# Side-chain replacements in a nanobody directed at a yippee-like protein

The target was a yippee-like protein from flowering plants (Mesangiospermae), and the sequence used may represent a single domain. The modelled binding site consisted mostly of loops, including the N-terminal segment, with a few strand and helix residues.

Target sequence: MAGVILPRFYGCYNCRKPVARHDDIVSKYFVAGHRKRAFLFSHVVNVVAGPKEDRRLITGVHMVADVHCSDCGKVLGWRYEKVYEEAHKYKEDKTVLVKYKIVKLDW

Starting nanobody (VHH) sequence: EVQLVESGGGLVQPGGSLRLSCAASRFTSNYLLLYWVRQAPGKGLEWVSEISGRSGRTKYPDSVKGRFTISRDNAKNTLYLQMNSLRPEDTAVYYCAAVVLVKDSSGRFTIPPYRGQGTLVTVSS

Modelled complex:
Amino acid sequence: MAGVILPRFYGCYNCRKPVARHDDIVSKYFVAGHRKRAFLFSHVVNVVAGPKEDRRLITGVHMVADVHCSDCGKVLGWRYEKVYEEAHKYKEDKTVLVKYKIVKLDW
Amino acid sequence: EVQLVESGGGLVQPGGSLRLSCAASRFTSNYLLLYWVRQAPGKGLEWVSEISGRSGRTKYPDSVKGRFTISRDNAKNTLYLQMNSLRPEDTAVYYCAAVVLVKDSSGRFTIPPYRGQGTLVTVSS
């Protein structure tokens, strides 16, 4: 049986719709309340952004929008819409997905 | 079910060019990733290019960057690999592959991979 190189996708924890690739992780060192791990992704798919809002995070106030699975509507994380702190500017236009809100798809 | 059929392989001299084609049964928005892999004689599979199904974002390993170009024509349901400045080490069977979003018999989302049967490229004097 010839092998194949399989890309590593994550899906929504609720409906398994694919939302991100492992290879698009920029940082694994995010924390979302209650010591929950999260990943910063350079690209995501099949999500819909909610309203933009200024939110006080551990690293300061940032403009973010919650992101929802495009199929089932569950909140999966947030997108950085505007980052006011220069030290954190690399997060702008990127998306955090909370680790327990995503699952590995067949890997 | 997704079917992928490669064509365009053949014998070419070093420094030459070939364009591989991969005909798909149909392209839909459910194609998450389209890519090419190759297998040289006696070696394992090597990823050589990819294009994201929706965004069109492309990636290449250093071994082919600048020489190979992946592209797609959605109207023709066809994926292409343009290979320039070919070298003897590019000799391999080239496979078109895809990751496609489907629902299984229970109605759940799955992402099965698909791969064609391959087309042989030989780069030799």
């Amino acid at each position: 049986m010839a092998g194949v190189i399989l890309p590593r996708f994550y899906g929504c924890y609720n409906c398994r719709k694919p939302v991100a690739r492992h290879d698009d992780i920029v940082s694994k060192y995010f924390v979302a309340g209650h010591r929950k791990r999260a990943f910063l992704f350079s690209h995501v798919v099949n999500v819909v952004a909610g309203p933009k809002e200024d939110r006080r995070l551990i690293t300061g106030v940032h403009m973010v929008a919650d992101v929802h699975c495009s199929d089932c509507g569950k909140v999966l994380g947030w997108r950085y819409e505007k980052v006011y702190e220069e030290a954190h500017k690399y997060k702008e236009d990127k998306t955090v997905l909370v680790k327990y809100k995503i699952v590995k798809l067949d890997w | 079910e997704v079917q992928l059929v490669e064509s365009g392989g053949g014998l070419v001299q070093p420094g030459g060019s070939l364009r591989l084609s991969c005909a798909a049964s149909r392209f839909t928005s459910n194609y998450l990733l389209l890519y090419w892999v190759r297998q040289a004689p006696g070696k394992g599979l090597e990823w050589v290019s990819e294009i994201s199904g929706r965004s069109g974002r492309t990636k290449y390993p250093d071994s082919v960057k600048g020489r190979f170009t992946i592209s797609r024509d959605n109207a023709k349901n066809t994926l292409y690999l343009q290979m320039n400045s070919l070298r003897p080490e590019d000799t391999a069977v080239y496979y078109c592959a895809a990751v496609v979003l489907v629902k299984d018999s229970s109605g759940r989302f799955t992402i099965p991979p698909y791969r064609g049967q391959g087309t042989l490229v030989t780069v030799s004097s």

All structures and binding outcomes here were computed, and no affinity measurement supports them. Residues were numbered sequentially along each chain, without an antibody numbering scheme. Each variant was made from, and compared with, the best design up to that point, called the template.

In the starting model, the nanobody covered target P7, F9 and P18 with nonpolar side chains from CDR1 and CDR3. Its framework lay along target G3 to I5, CDR2 faced target R21 and D24, and CDR3 reached the target's C15 to K17 loop.

## The nonpolar patch and its neighbouring loop

L33I replaced a CDR1 leucine that rested against target P7. The replacement was a predicted loss for binding, and the starting design remained the template. The variant could not be placed reliably on the target. Isoleucine is as nonpolar as leucine but branches closer to the backbone, so shape may have mattered here.

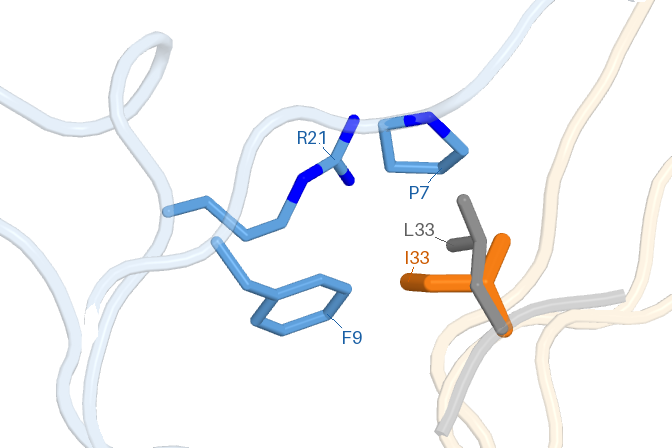
Nanobody L33I beside target P7, F9 and R21, with the old side chain in gray, the new one in orange and target residues in blue. Only one of the repeated predictions is pictured each time, with dashes for its possible hydrogen bonds; the text counts only contacts that most of the models share.

R108Y put an aromatic ring in place of a CDR3 arginine that had no stable contact with the target. The template was predicted to be much the better binder and was kept. No dependable model of the variant complex emerged, and the arginine's contacts offered no explanation for so large an effect.

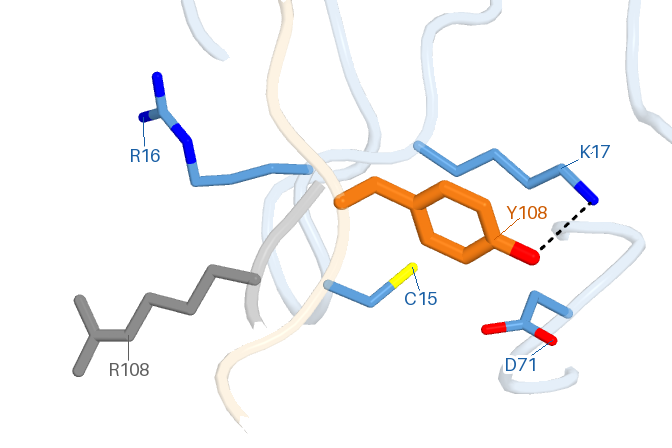
Nanobody R108Y with target C15, R16, K17 and D71.

## CDR2 opposite target R21

E50P replaced the CDR2 glutamate that formed a salt bridge with target R21. With this replacement, binding was expected to weaken greatly, and it was not adopted. The variant's position on the target was uncertain. Proline removed the negative charge facing the arginine, a likely cost, and may also have distorted the local backbone.

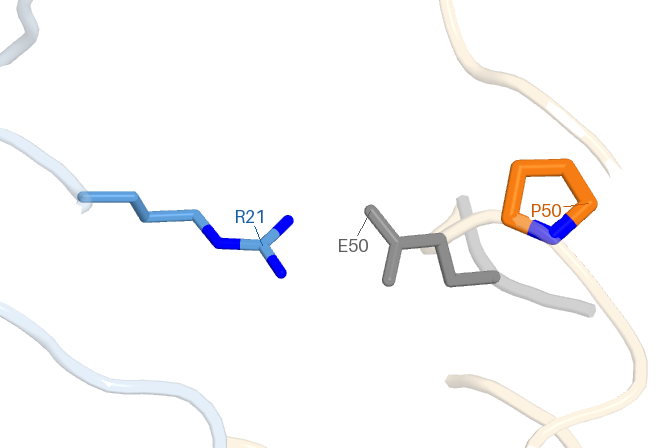
Nanobody E50P near target R21, with the variant superimposed on the template's pose.

## CDR3 around target C15 to P18 and D71

D104L exchanged a CDR3 aspartate, which made no persistent target contact, for leucine. Predicted engagement with the target intensified, and the variant became the template. L104 made no persistent contact either, but other CDR3 residues gained some: K103 formed a salt bridge with target D71, R108 leaned on target R16, and I111 reached target P18. Removing a negative charge beside K103 may have freed that lysine to pair with the target, or the loop may have settled differently.

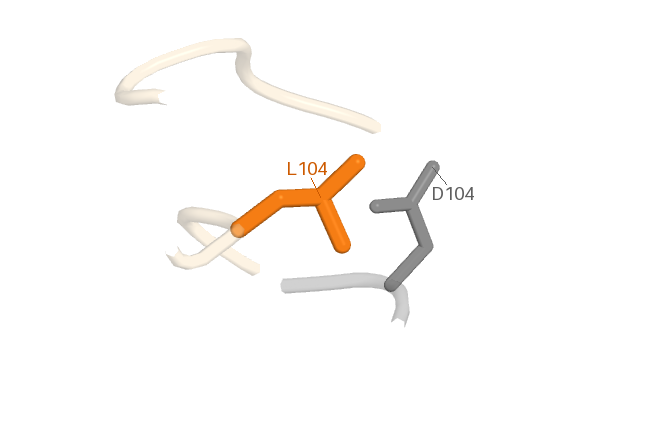
Nanobody D104L, with the earlier binder superimposed on the new pose and no target residue near enough to draw.

L101M replaced a CDR3 leucine that touched target P18. It was a computed gain for binding and was carried forward with D104L. M101 contacted both K17 and P18 of the target, and nanobody F109 now also met P18. The longer, unbranched methionine probably followed this surface more closely while keeping the contact nonpolar.

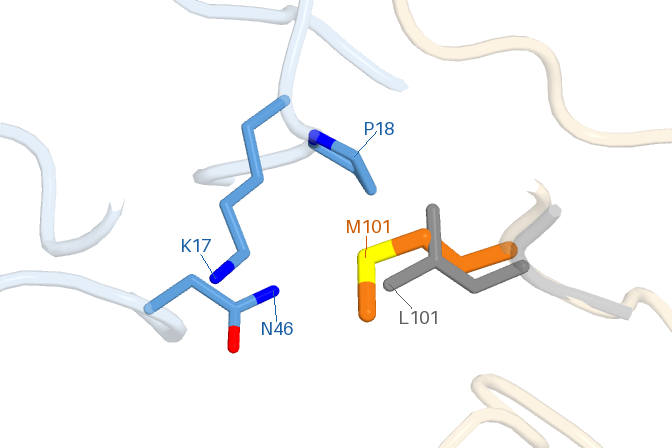
Nanobody L101M with target K17, P18 and N46.

F109Y added a hydroxyl to the CDR3 phenylalanine, which lay against target C15, R16, K17, P18 and D71 and shared a backbone-to-backbone hydrogen bond with C15. The variant roughly matched the template as a predicted binder, so F109 stayed. Tyrosine preserved all these contacts and added a hydrogen bond to target D71. That bond may only have repaid the cost of taking the two polar groups out of water.

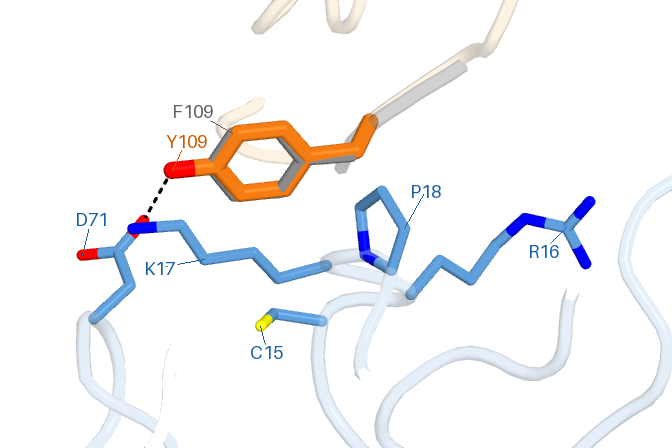
Nanobody F109Y against target C15, R16, K17, P18 and D71.

## CDR2 and the polar side of the site

E50W placed a tryptophan where the nanobody's glutamate had paired with target R21. Modelled binding weakened sharply, and the glutamate was retained. No reliable bound arrangement was found. The bulky ring may have been hard to accommodate, but the loss of charge was a simpler explanation, since it also applied to proline.

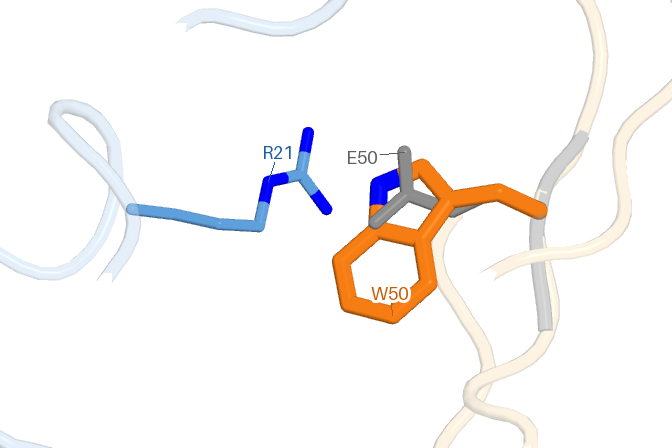
Nanobody E50W near target R21, with the variant overlaid on the template's pose.

R57Y replaced a CDR2 arginine that formed a salt bridge with target D24 and lay against target H43. The variant's predicted engagement faded, and the template was unchanged. Tyrosine still touched H43 but could not supply the ion pair with D24, which suggested that the positive charge was a useful part of this contact.

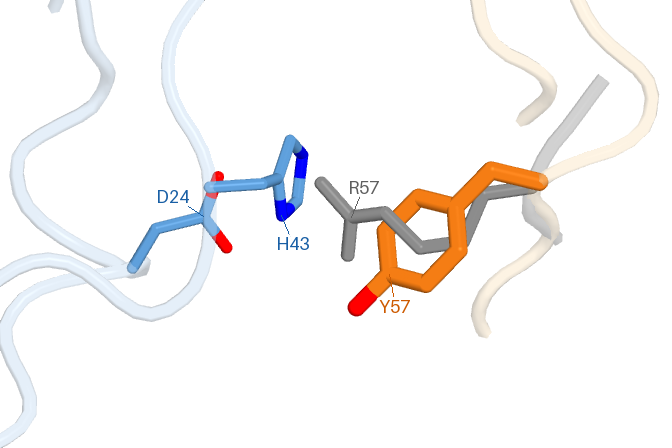
Nanobody R57Y with target D24 and H43.

R54N shortened and neutralized a CDR2 side chain that only grazed target N46. It was about binding-neutral in the prediction and was not carried forward. The asparagine made a similarly marginal contact with target V45. This position apparently sat at the rim of the interface, where neither side chain contributed much.

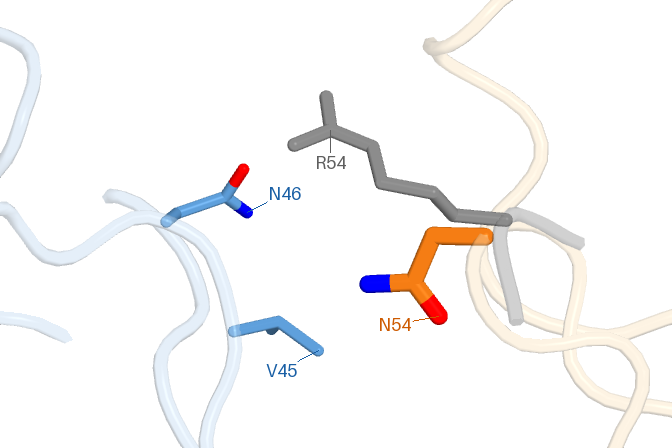
Nanobody R54N with target V45 and N46.

## The target's N-terminal segment

Y35V replaced the CDR1 tyrosine that hydrogen-bonded to the backbone of target I5. The template was computed to be by far the better binder, and Y35 was kept. Valine made no stable target contact, the nanobody shifted on the target, and its I111 lost touch with target P18. Tyrosine's reach and hydroxyl, both absent from valine, probably helped set the orientation of the whole nanobody.

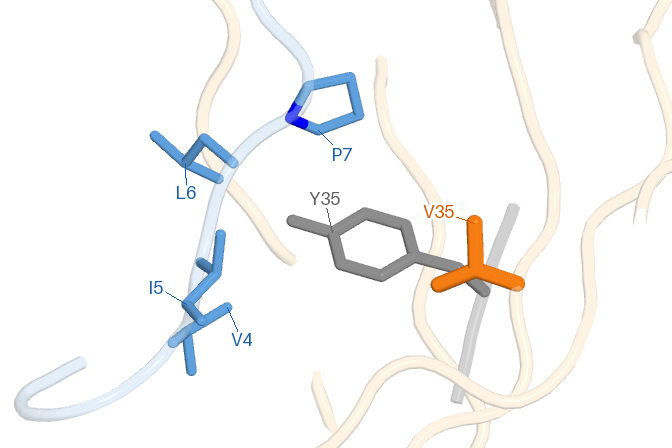
Nanobody Y35V alongside target V4, I5, L6 and P7.

## CDR3 beside target C15 and R16

G107P introduced proline at a CDR3 glycine that just brushed target C15. Binding was expected to weaken greatly with this replacement, and it was discarded. The complex could not be modelled with confidence. Glycine permits backbone angles that proline forbids, so the loop may have lost the shape that presented nearby F109 to the target.

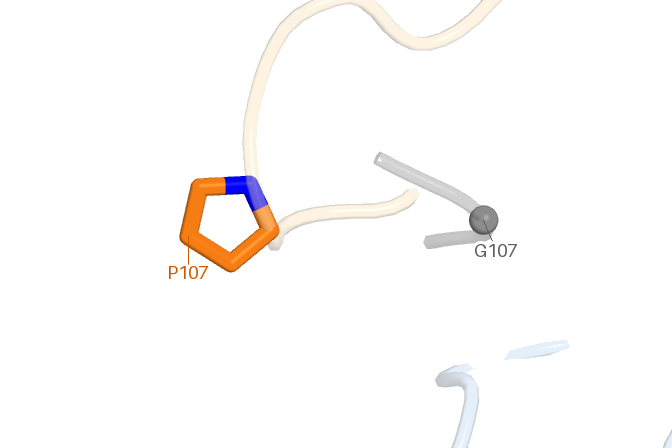
Nanobody G107P, with the variant superimposed on the template's pose and no target residue close enough to show.

R108F replaced the CDR3 arginine that, in this template, touched target R16 despite their shared positive charge. Predicted engagement declined, and R108 stayed. F108 took over the contacts characteristic of F109, lying against target C15 to P18 and D71 and making the backbone hydrogen bond with C15. Its backbone also bonded to target R16.

Elsewhere, nanobody R54 met target V45, while nanobody S55 and T110 gained hydrogen bonds to target H43 and D106, respectively. However, F109 lost its hold on target C15, and M101 lost target K17. The new ring appeared to compete with its neighbour and shift the loop, and the added contacts evidently did not compensate.

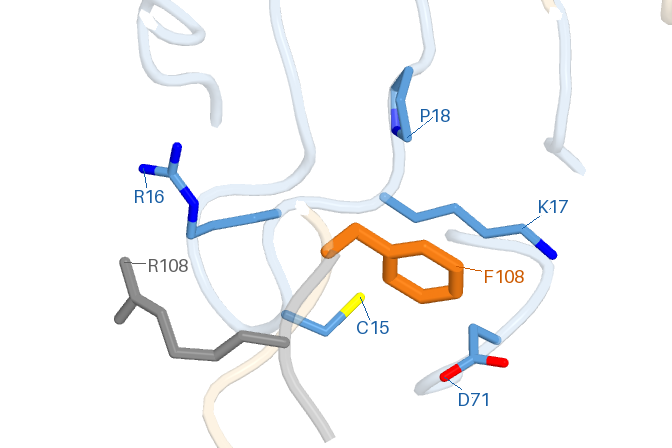
Nanobody R108F with target C15, R16, K17, P18 and D71.

## The CDR2 contact with target R21

E50M substituted a flexible, uncharged side chain of similar size for the glutamate paired with target R21. It was a large predicted loss for binding and was not adopted. Again, no trustworthy placement was obtained. Methionine has neither proline's backbone restriction nor tryptophan's bulk, so the three results together pointed to the missing salt bridge as the common cause.

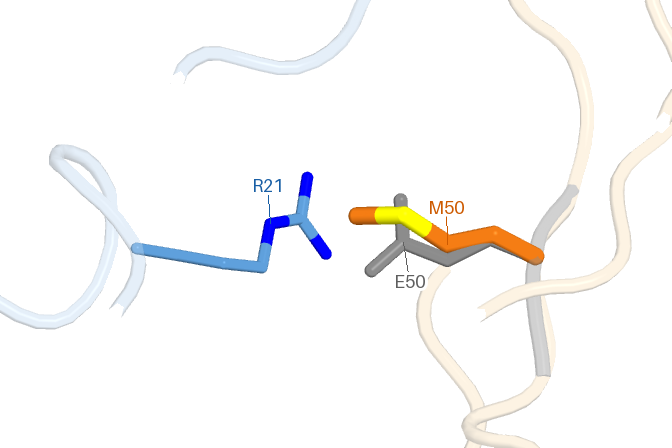
Nanobody E50M near target R21, with the variant laid over the template's pose.

## CDR3 from R108 to P112

P112K replaced a CDR3 proline that had no lasting target contact. The variant outperformed the template as a predicted binder, and P112K joined D104L and L101M in the new template. K112 also lacked lasting contact, while nanobody L45 no longer touched target I5 and R108 no longer rested on target R16. These changes did not explain the gain, although an indirect effect on loop flexibility or charge was possible.

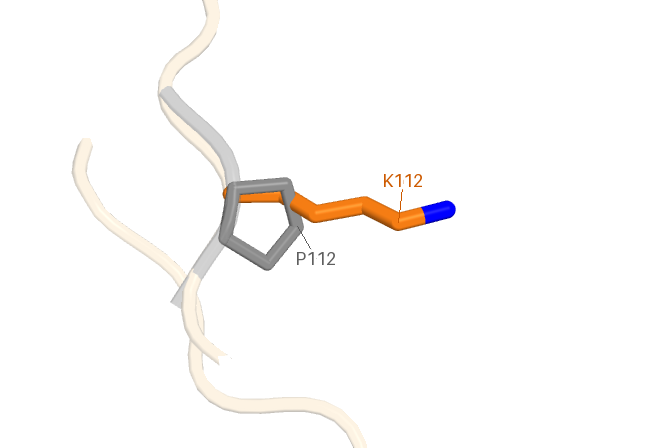
Nanobody P112K, with no target residue near enough to draw.

R108Y was then made in this template, where the arginine lay near the like charge of target R16. Binding was expected to persist largely unchanged, and R108 was retained. Tyrosine touched target C15 and R16 without the rearrangement seen with phenylalanine. The same replacement had been strongly unfavourable in the starting design, so its effect appeared to depend on the surrounding CDR3. No variant isolated which of the three intervening replacements made it tolerable.

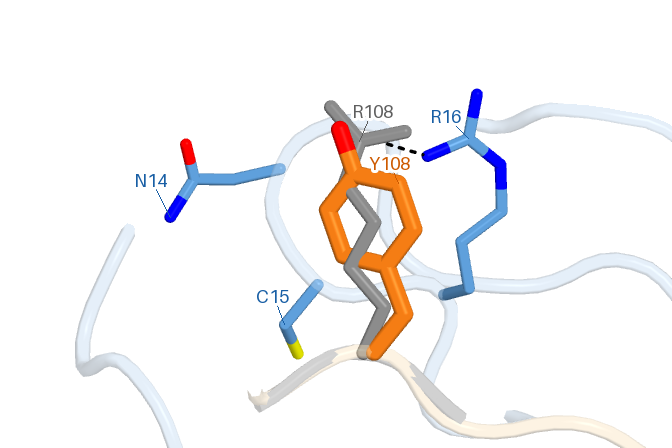
Nanobody R108Y with target N14, C15 and R16.

F109L removed the CDR3 ring that spanned target C15 to P18 and D71, at the residue whose backbone bonded to C15. Computed engagement faded, and the template was kept. Leucine touched only target R16 and K17, with its backbone now bonded to R16, and the salt bridge from nanobody K103 to target D71 disappeared. Nanobody L45 traded target V4 for I5, R108 returned to target R16, and T110 bonded to target D106. A smaller aliphatic side chain probably could not cover the surface that phenylalanine and tyrosine had both filled.

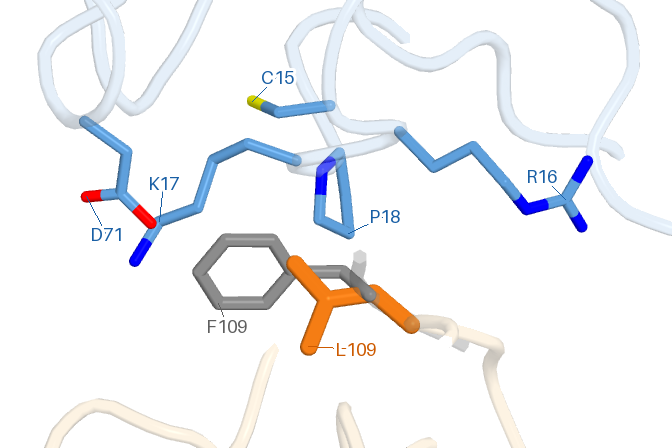
Nanobody F109L with target C15, R16, K17, P18 and D71.

## The assembled interface

The best design carried D104L, L101M and P112K, all in CDR3. It was predicted to bind far better than the starting nanobody, and its interface was modelled with confidence.

Final nanobody sequence: EVQLVESGGGLVQPGGSLRLSCAASRFTSNYLLLYWVRQAPGKGLEWVSEISGRSGRTKYPDSVKGRFTISRDNAKNTLYLQMNSLRPEDTAVYYCAAVVMVKLSSGRFTIKPYRGQGTLVTVSS

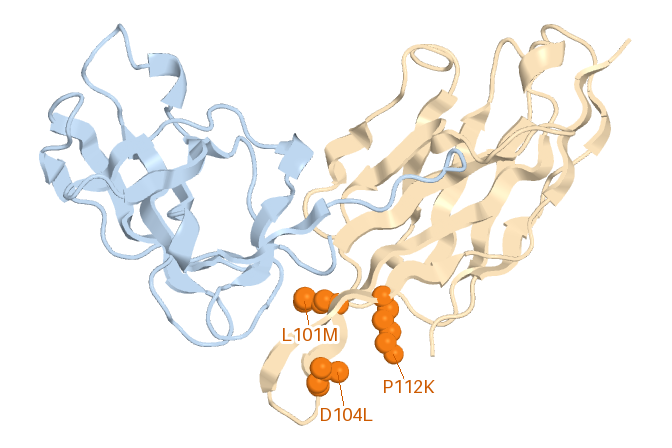
The whole final complex, with the target in pale blue, the nanobody in pale orange and the side chains of L101M, D104L and P112K as orange spheres.

The predictions favoured a binder with a closely fitted nonpolar centre. Nanobody L32, L33, V99 and I111 covered target P7, F9 and P18, while L45 and P113 lined the target's N-terminal segment. Leucine was preferred to isoleucine at position 33, and methionine to leucine at 101. The target's C15 to P18 loop was best served by an aromatic ring at 109, either phenylalanine or tyrosine. Tyrosine was strongly preferred to valine at 35, although its hydrogen bond was not among the final model's contacts.

Around this centre, the predictions favoured complementary charges: above all glutamate at 50 for target R21, then arginine at 57 for target D24. Nanobody K59 and K103 also paired with target D24 and D71, respectively, but were never varied. Away from direct contact, leucine at 104 and lysine at 112 were favoured, while position 54 accepted arginine or asparagine. The changes to avoid, on these predictions, were removing the charge at 50 or 57, shrinking the aromatic residues at 35 or 109, and putting proline in place of G107. An aromatic residue at 108 was at best neutral.